Shaping a minibinder for a hydrogenase maturation protease

A greasy patch bordered by charges poses two problems at once: a binder has to cover the hydrocarbon, and it has to leave the nearby polar groups with either water or a partner. That was the problem at this site on the hydrogenase maturation protease from Chloroflexota. Nobody measured binding here; every structure and outcome came from a computational prediction.

The target sequence: MPTISPPILLIGIGNEYCSDDGAGLAVCRALKTKGFPGALVIECECDGTVLMEIWKNAKRVILIDAVSSGARPGAIYRFDVHKEHIPLSFSFQSTHAFGVAEAIGLARVLEQLPPYLIIYAIEGKNFSSGKGLSLEVEKAVQQIVELVMSEVQGAQIPAGATWPQ

The starting minibinder: MKLSEKEIRKDAKIIKKLLKLIKKLDSEGKYSPDGDFKNISKKEFKIFAKQFKKGKKVYKKYEKKGLTDKLLKKMVQ

In silico complex, binder last:
Amino acid sequence: MPTISPPILLIGIGNEYCSDDGAGLAVCRALKTKGFPGALVIECECDGTVLMEIWKNAKRVILIDAVSSGARPGAIYRFDVHKEHIPLSFSFQSTHAFGVAEAIGLARVLEQLPPYLIIYAIEGKNFSSGKGLSLEVEKAVQQIVELVMSEVQGAQIPAGATWPQ
Amino acid sequence: MKLSEKEIRKDAKIIKKLLKLIKKLDSEGKYSPDGDFKNISKKEFKIFAKQFKKGKKVYKKYEKKGLTDKLLKKMVQ
């Protein structure tokens, strides 16, 4: 049996009834359709308390969420949470009192972040009531699917036969 | 493993105060989780350090009991 990386917990965050806020869920659904080994894929309608509970014992986590930052629709951001500061004002969608940015900020201070935590953020175009993604966000979803598959399989980081646990 | 609702409410307030302080310092450009604070006064830093210690102690208490979900749920209420 070859030594493999620990399973990745992949969490798609959003609300499919708010147009582009369904982007993270769409990535998850595309990955499930492809039969994506090596990851546990979870769809989450985003509540930071639930997020912290889901990840509390996970070693490797990838989050996928829509953002509204004023950038071009379909723009993709990748943040390594342990190498970069994400301002709490960064506008992850669907945050009311306690969302993704707040959960990360609190978890960082409480030393409760997974040791490997990546966020893929997709700039949305339309967040109004309704189902379906804008064309720009649909394209970004497909790009994220490829990036996530590469990251899990180690194509972006040269894969050794072994990874430390 | 039981904690009273009064105790959970009190402990949740401690975590809520820590979160509010983190958000405030971040909005003012003063907060750096990697320890590189900018434009933070000595008084502000003492307040942060105190709340940080209290919050960590409370969270570890609930972690040991397997009850962090109850703590966080009460915090956001």

In the starting model, the binder's first helix lay against target Leu88, Phe98, Leu106 and Val109. Its second helix met target Val109 through Gln112, its third reached target Thr49, Met52, Phe98 and Leu106, and a loop rested near target His85. Each candidate was made from the best design so far and compared with it.

With F52Y, M75L and V76I in place, predicted binding fell. On the binder's second helix, Tyr52 kept the contact with target Val109 and added a hydrogen bond to target Glu111. On the third, Leu75 held target Phe98 but lost Leu106, while Ile76 left target Thr49 and Phe98 for Asp47. Thinner hydrophobic coverage may have outweighed the new bond, though no single mutation could be blamed. The starting design stayed.

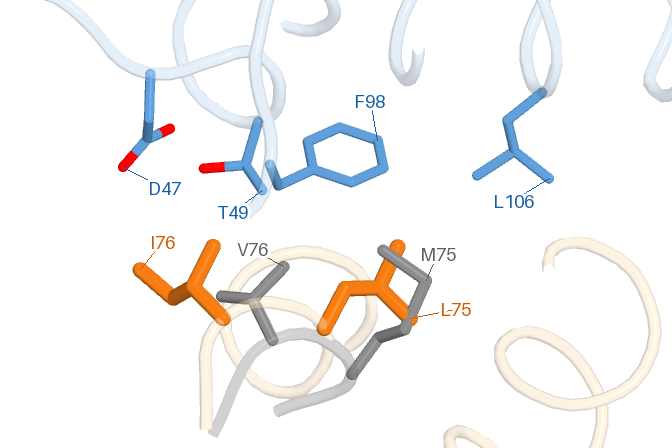
V76I and M75L near target Asp47, Thr49, Phe98 and Leu106, with old side chains gray, new ones orange and target residues blue. Dashes in these pictures mark polar contacts in a single prediction; only those that persist from model to model count as bonds in the text.

Carrying L19W, the binder was severely impaired in predicted binding. Leu19, on its first helix, had nestled against target Phe98; with tryptophan there, the binder could not be placed reliably. The indole was presumably too bulky for a space that suited leucine, and the mutation was dropped.

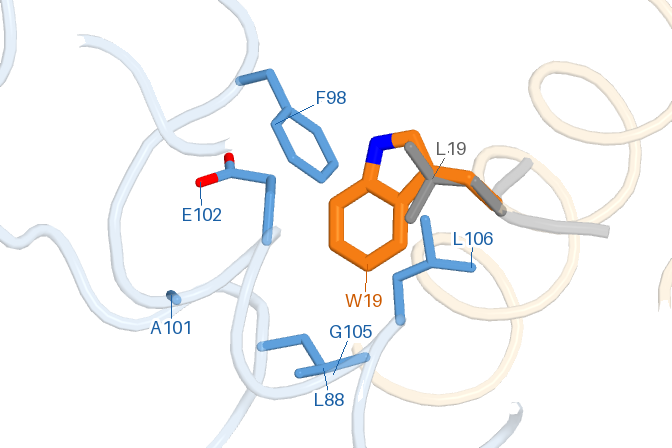
L19W among target Leu88, Phe98, Glu102 and Leu106.

Checked in silico, M1S looked like an upgrade. Neither methionine nor the small, polar serine made lasting contact with the target from the binder's amino terminus, so the interface offered no explanation. This candidate became the best design so far.

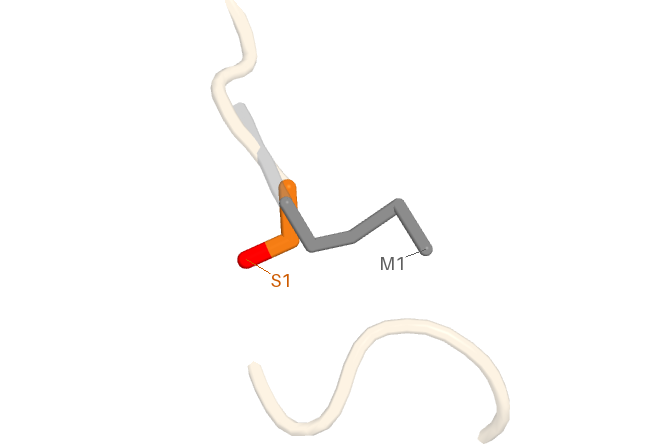
M1S, with no target residue near enough to draw.

L72E, compared with that design, produced far looser predicted binding. Leu72 on the binder's third helix had leaned on target Thr49 and Met52, and the glutamate version found no dependable binding position. The cost of burying a charge against those uncharged side chains was a likely reason. Leucine stayed.

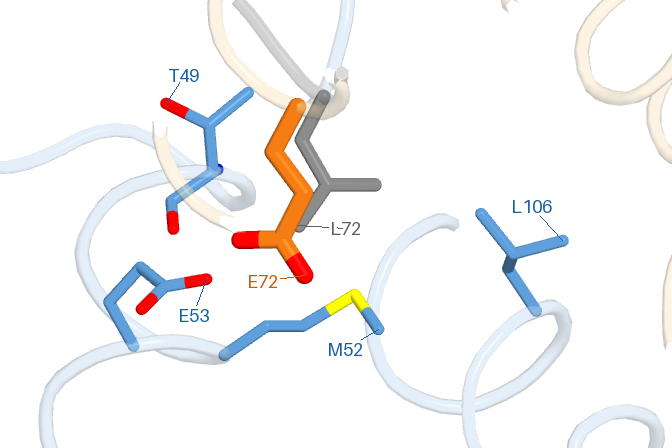
L72E, overlaid on the earlier pose, near target Thr49, Met52, Glu53 and Leu106.

K16R, P33L and V76I, applied together, yielded a tighter binder in the model. Binder position 16, on the first helix, had no steady partner before or after. In the loop, Pro33 had touched target His85 and Arg108; Leu33 spread across target His82, Lys83, Glu84 and His85, and its backbone hydrogen-bonded to Arg108. Ile76 kept valine's contacts with target Thr49 and Phe98. Elsewhere, binder Leu18 and Ile22 reached target Leu106, and binder Tyr31 bonded to the backbone of target Gly105. Leucine's longer reach and freer backbone may have seated the loop better, but its effect was never isolated. All three mutations were carried forward.

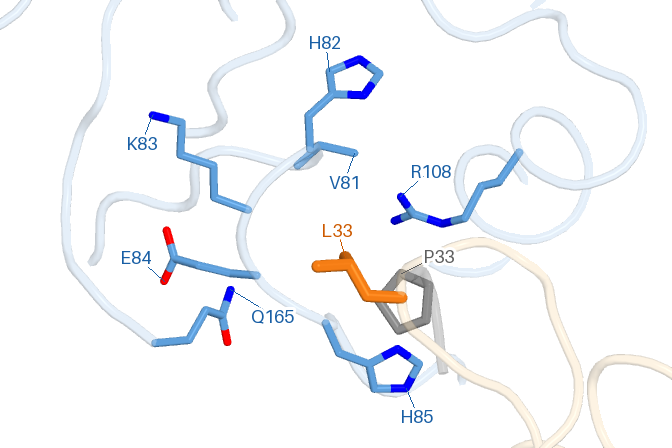
P33L beside target His82, Lys83, Glu84, His85 and Arg108.

With K73F in place, predicted binding fell steeply. Lys73 on the binder's third helix had formed a salt bridge with target Asp47 and both touched and hydrogen-bonded to target Thr49. Phenylalanine, which could supply neither polar interaction, only grazed Thr49. Binder Asp26 also lost its bonds to target His85 and Leu88, and binder Tyr31 its bond to target Gly105. New contacts from binder Asp34 to target Glu84 and His85 apparently could not compensate, and lysine stayed.

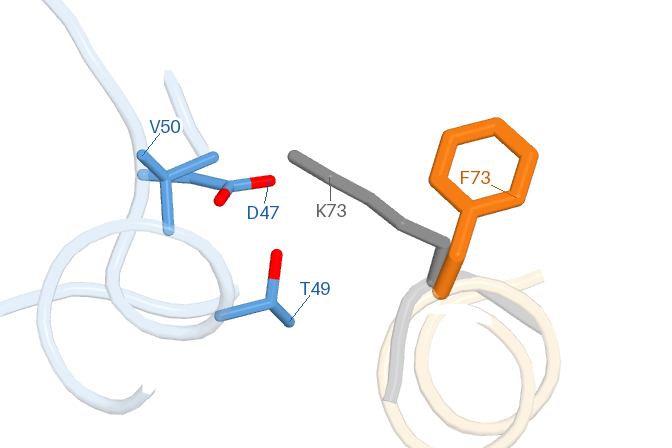
K73F near target Asp47, Thr49 and Val50.

Carrying K60R, the binder was greatly impaired in modelled binding. Lys60 on its second helix had no stable partner, whereas arginine made a salt bridge with target Glu111. Meanwhile binder Leu33 traded target Lys83 and Glu84 for Leu88, and binder Tyr31 lost its bond to target Gly105. The new bridge may have come at the expense of the loop's fit. The candidate was set aside.

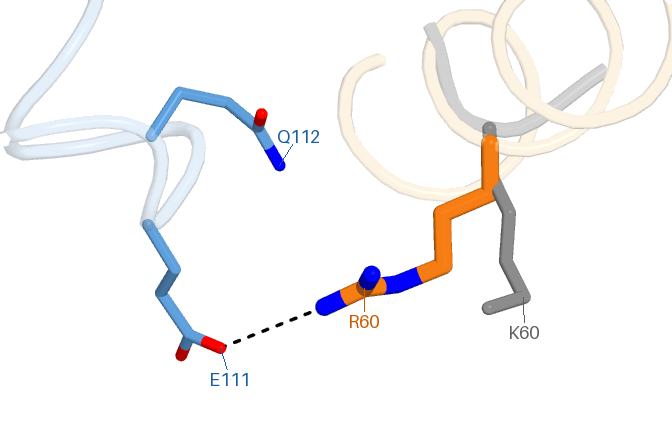
K60R beside target Glu111 and Gln112.

Checked in silico, I22F, Y59R and D69Y looked like a major downgrade. Across the binder's three helices, Ile22 had met target Leu106 and Val109, Tyr59 had covered target Leu110 and Gln112, and Asp69 had touched target Glu53 and bonded to it through the backbone. No trustworthy complex emerged afterward. Crowding by the new rings or a charge beside leucine could have been responsible, and none of the mutations was kept.

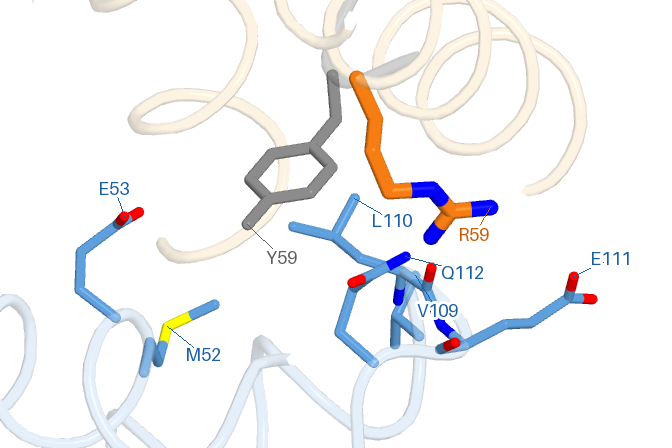
Y59R, overlaid on the earlier pose, near target Val109, Leu110, Glu111 and Gln112.

S32D, D34N and Y62N produced much looser predicted binding than the best design so far. In the binder's loop, Ser32 had only brushed target His85 and Arg108, and Asp34 only the latter. Both replacements hydrogen-bonded to target His85, and Asn34 also bonded to target Glu84 and Arg108. Position 62 on the second helix remained without steady contact. Binder Asp26, however, lost its hold on target His85 and Leu88, which suggested that the new bonds displaced a more valuable arrangement. The candidate was discarded.

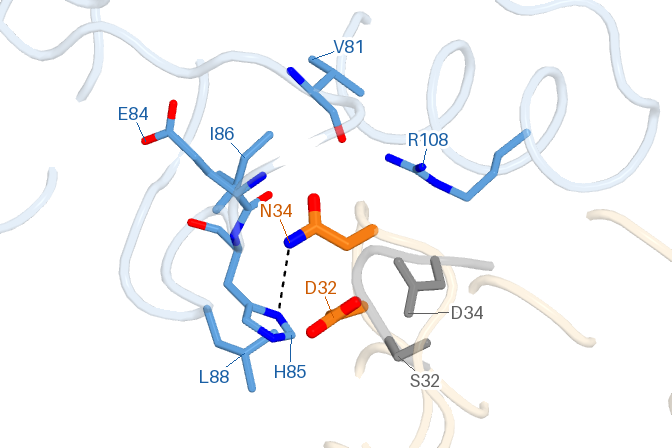
D34N and S32D near target Glu84, His85, Leu88 and Arg108, with the old binder overlaid on the new pose.

L19R, E63L and D69N, applied together, yielded a far looser binder by prediction. Binder Leu19 had rested on target Phe98, Glu63 on the second helix had skimmed target Gln112, and Asp69 had met target Glu53. The candidate could not be positioned with confidence and was dropped. Arginine in a hydrophobic contact was a plausible cause, especially given the sensitivity to L19W, but the other mutations may have contributed.

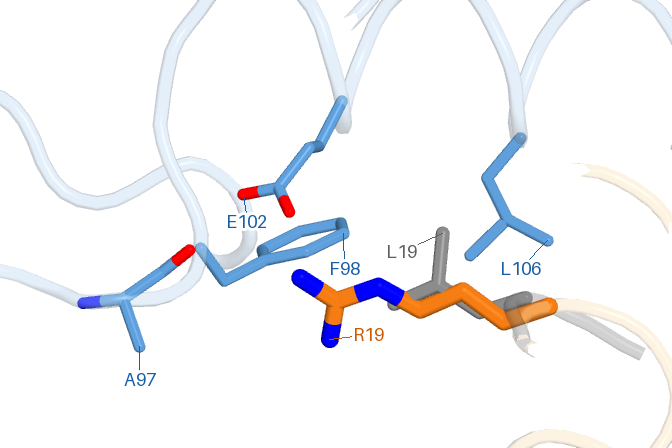
L19R, overlaid on the earlier pose, near target Ala97, Phe98, Glu102 and Leu106.

With T68L in place, computed binding dropped sharply. Thr68 on the binder's third helix had hydrogen-bonded to target Glu53 and Lys56. Leucine, lacking a hydroxyl, made no lasting contact, and the backbone bond from binder Asp69 to target Glu53 was among the other losses. This charged edge seemed to need a polar partner, and threonine stayed.

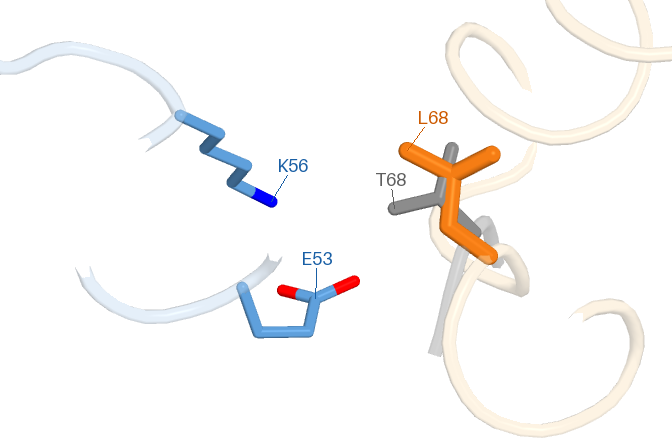
T68L beside target Glu53 and Lys56.

Carrying S4T, the binder was essentially unchanged in predicted binding. Near its amino terminus, neither serine nor threonine engaged the target steadily. The backbone bond from binder Leu33 to target Arg108 disappeared at no evident cost. The mutation was not kept.

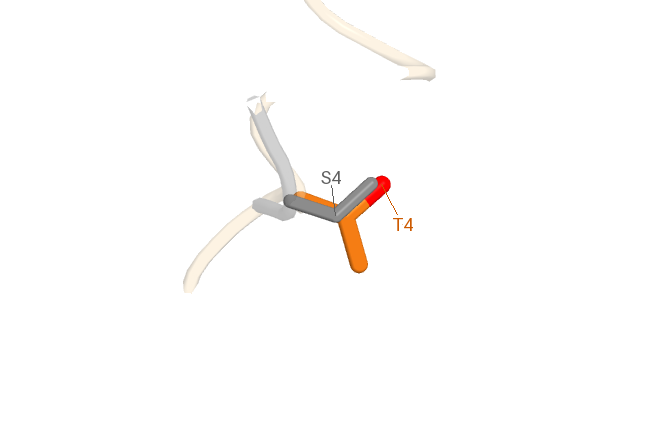
S4T, with no target residue within drawing range.

Checked in silico, F52L looked like an upgrade. Leucine on the binder's second helix touched target Val109 as phenylalanine had, and binder Leu18 now reached target Leu110. Hydrogen bonds from binder Tyr31 to target Gly105 and from binder Thr68 to target Lys56 were lost. The smaller side chain may have let the hydrophobic surfaces settle together more closely. This became the best design so far.

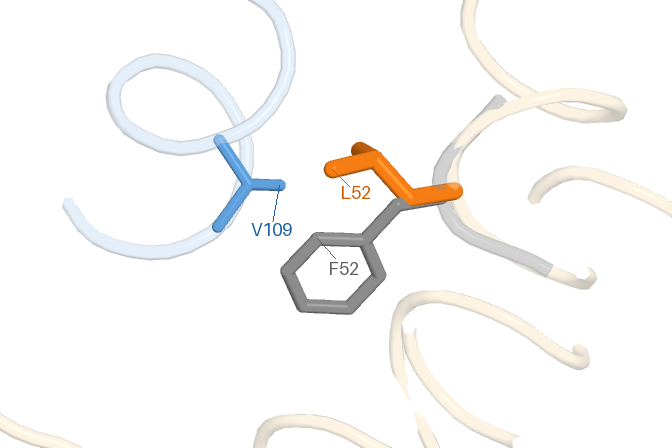
F52L beside target Val109.

I15L, compared with that design, produced about equivalent predicted binding. Ile15 on the binder's first helix had pressed against target Leu106, while leucine merely grazed target Leu110. Binder Leu18 lost target Leu110, and binder Thr68 regained its bond to target Lys56. These shifts between isomers may have cancelled out, and isoleucine stayed.

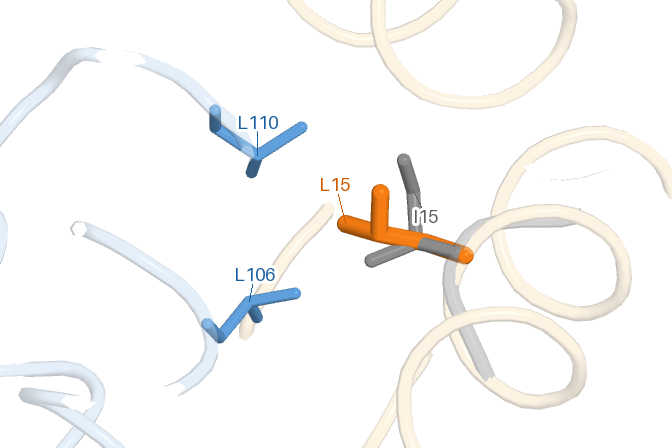
I15L near target Leu106 and Leu110.

T68Y yielded a much looser binder in the model. The tyrosine lay against target Met52 and Lys56 but gave up threonine's hydrogen bond to target Glu53, and binder Asp69 now sat close to that glutamate's like charge. Together with T68L, this suggested that the position needed a hydroxyl on a short side chain. Threonine was retained.

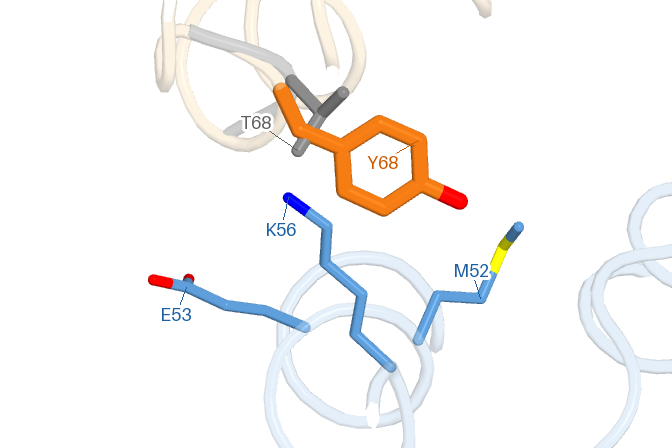
T68Y near target Met52, Glu53 and Lys56.

With L19V, I22V and L72A in place, predicted binding fell a long way. Binder Leu19 had covered target Phe98, Ile22 had met target Leu88, Gly105 and Val109, and Leu72 had touched target Thr49 and Met52. With all three shortened, no reliable arrangement of the complex was found. The smaller side chains probably left the interface underfilled, although their separate effects were unknown. The candidate was dropped.

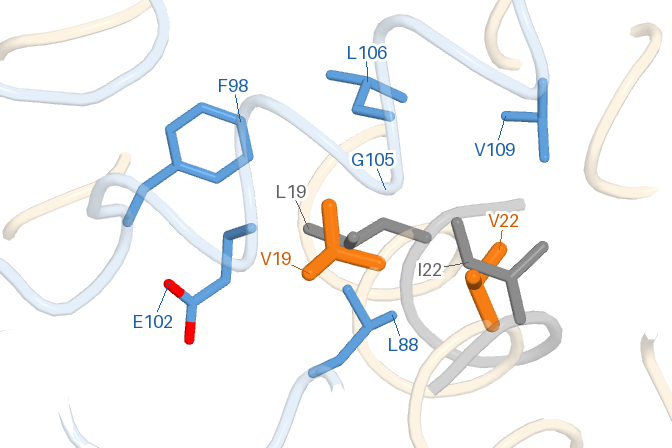
I22V and L19V among target Leu88, Phe98, Gly105, Leu106 and Val109.

The best design overall therefore carried M1S, K16R, P33L, F52L and V76I. It was predicted to bind far better than the starting design, and its interface was modelled with confidence.

The final sequence: SKLSEKEIRKDAKIIRKLLKLIKKLDSEGKYSLDGDFKNISKKEFKIFAKQLKKGKKVYKKYEKKGLTDKLLKKMIQ

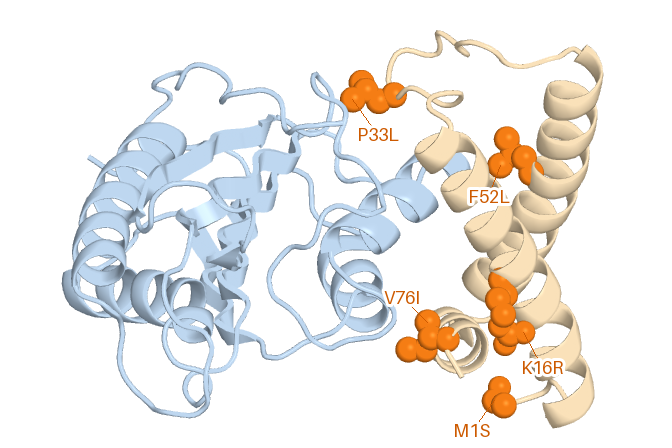
The whole final complex, with the target pale blue, the binder pale orange and the side chains that differ from the start as orange spheres.

So what did this target want? At the centre, the predictions favored medium-sized hydrophobic side chains: binder Leu19, Met75 and Ile76 on target Phe98, binder Ile15 and Leu18 on target Leu106, binder Ile22 and Leu52 on target Val109, and binder Leu72 on target Thr49 and Met52. Leucine was preferred to phenylalanine at binder position 52, while either isomer served at 15. Binder Tyr59 covered target Leu110, and Leu33 fitted along the target's loop, though it arrived with other mutations.

Around the rim, the predictions favored precisely placed polar groups: binder Asp26 for target His85 and the Leu88 backbone, binder Thr68 for target Glu53, and binder Lys73 for target Asp47. Salt bridges from binder Lys23 and Lys56 to target Glu102 and Glu111, respectively, were present but never probed directly. The things to avoid in the binder, by these predictions, were a bulky ring at 19, a negative charge at 72, large hydrophobic or aromatic groups at 68 and 73, trimming several central side chains at once, and new polar contacts that came at the cost of those already holding the target's loop.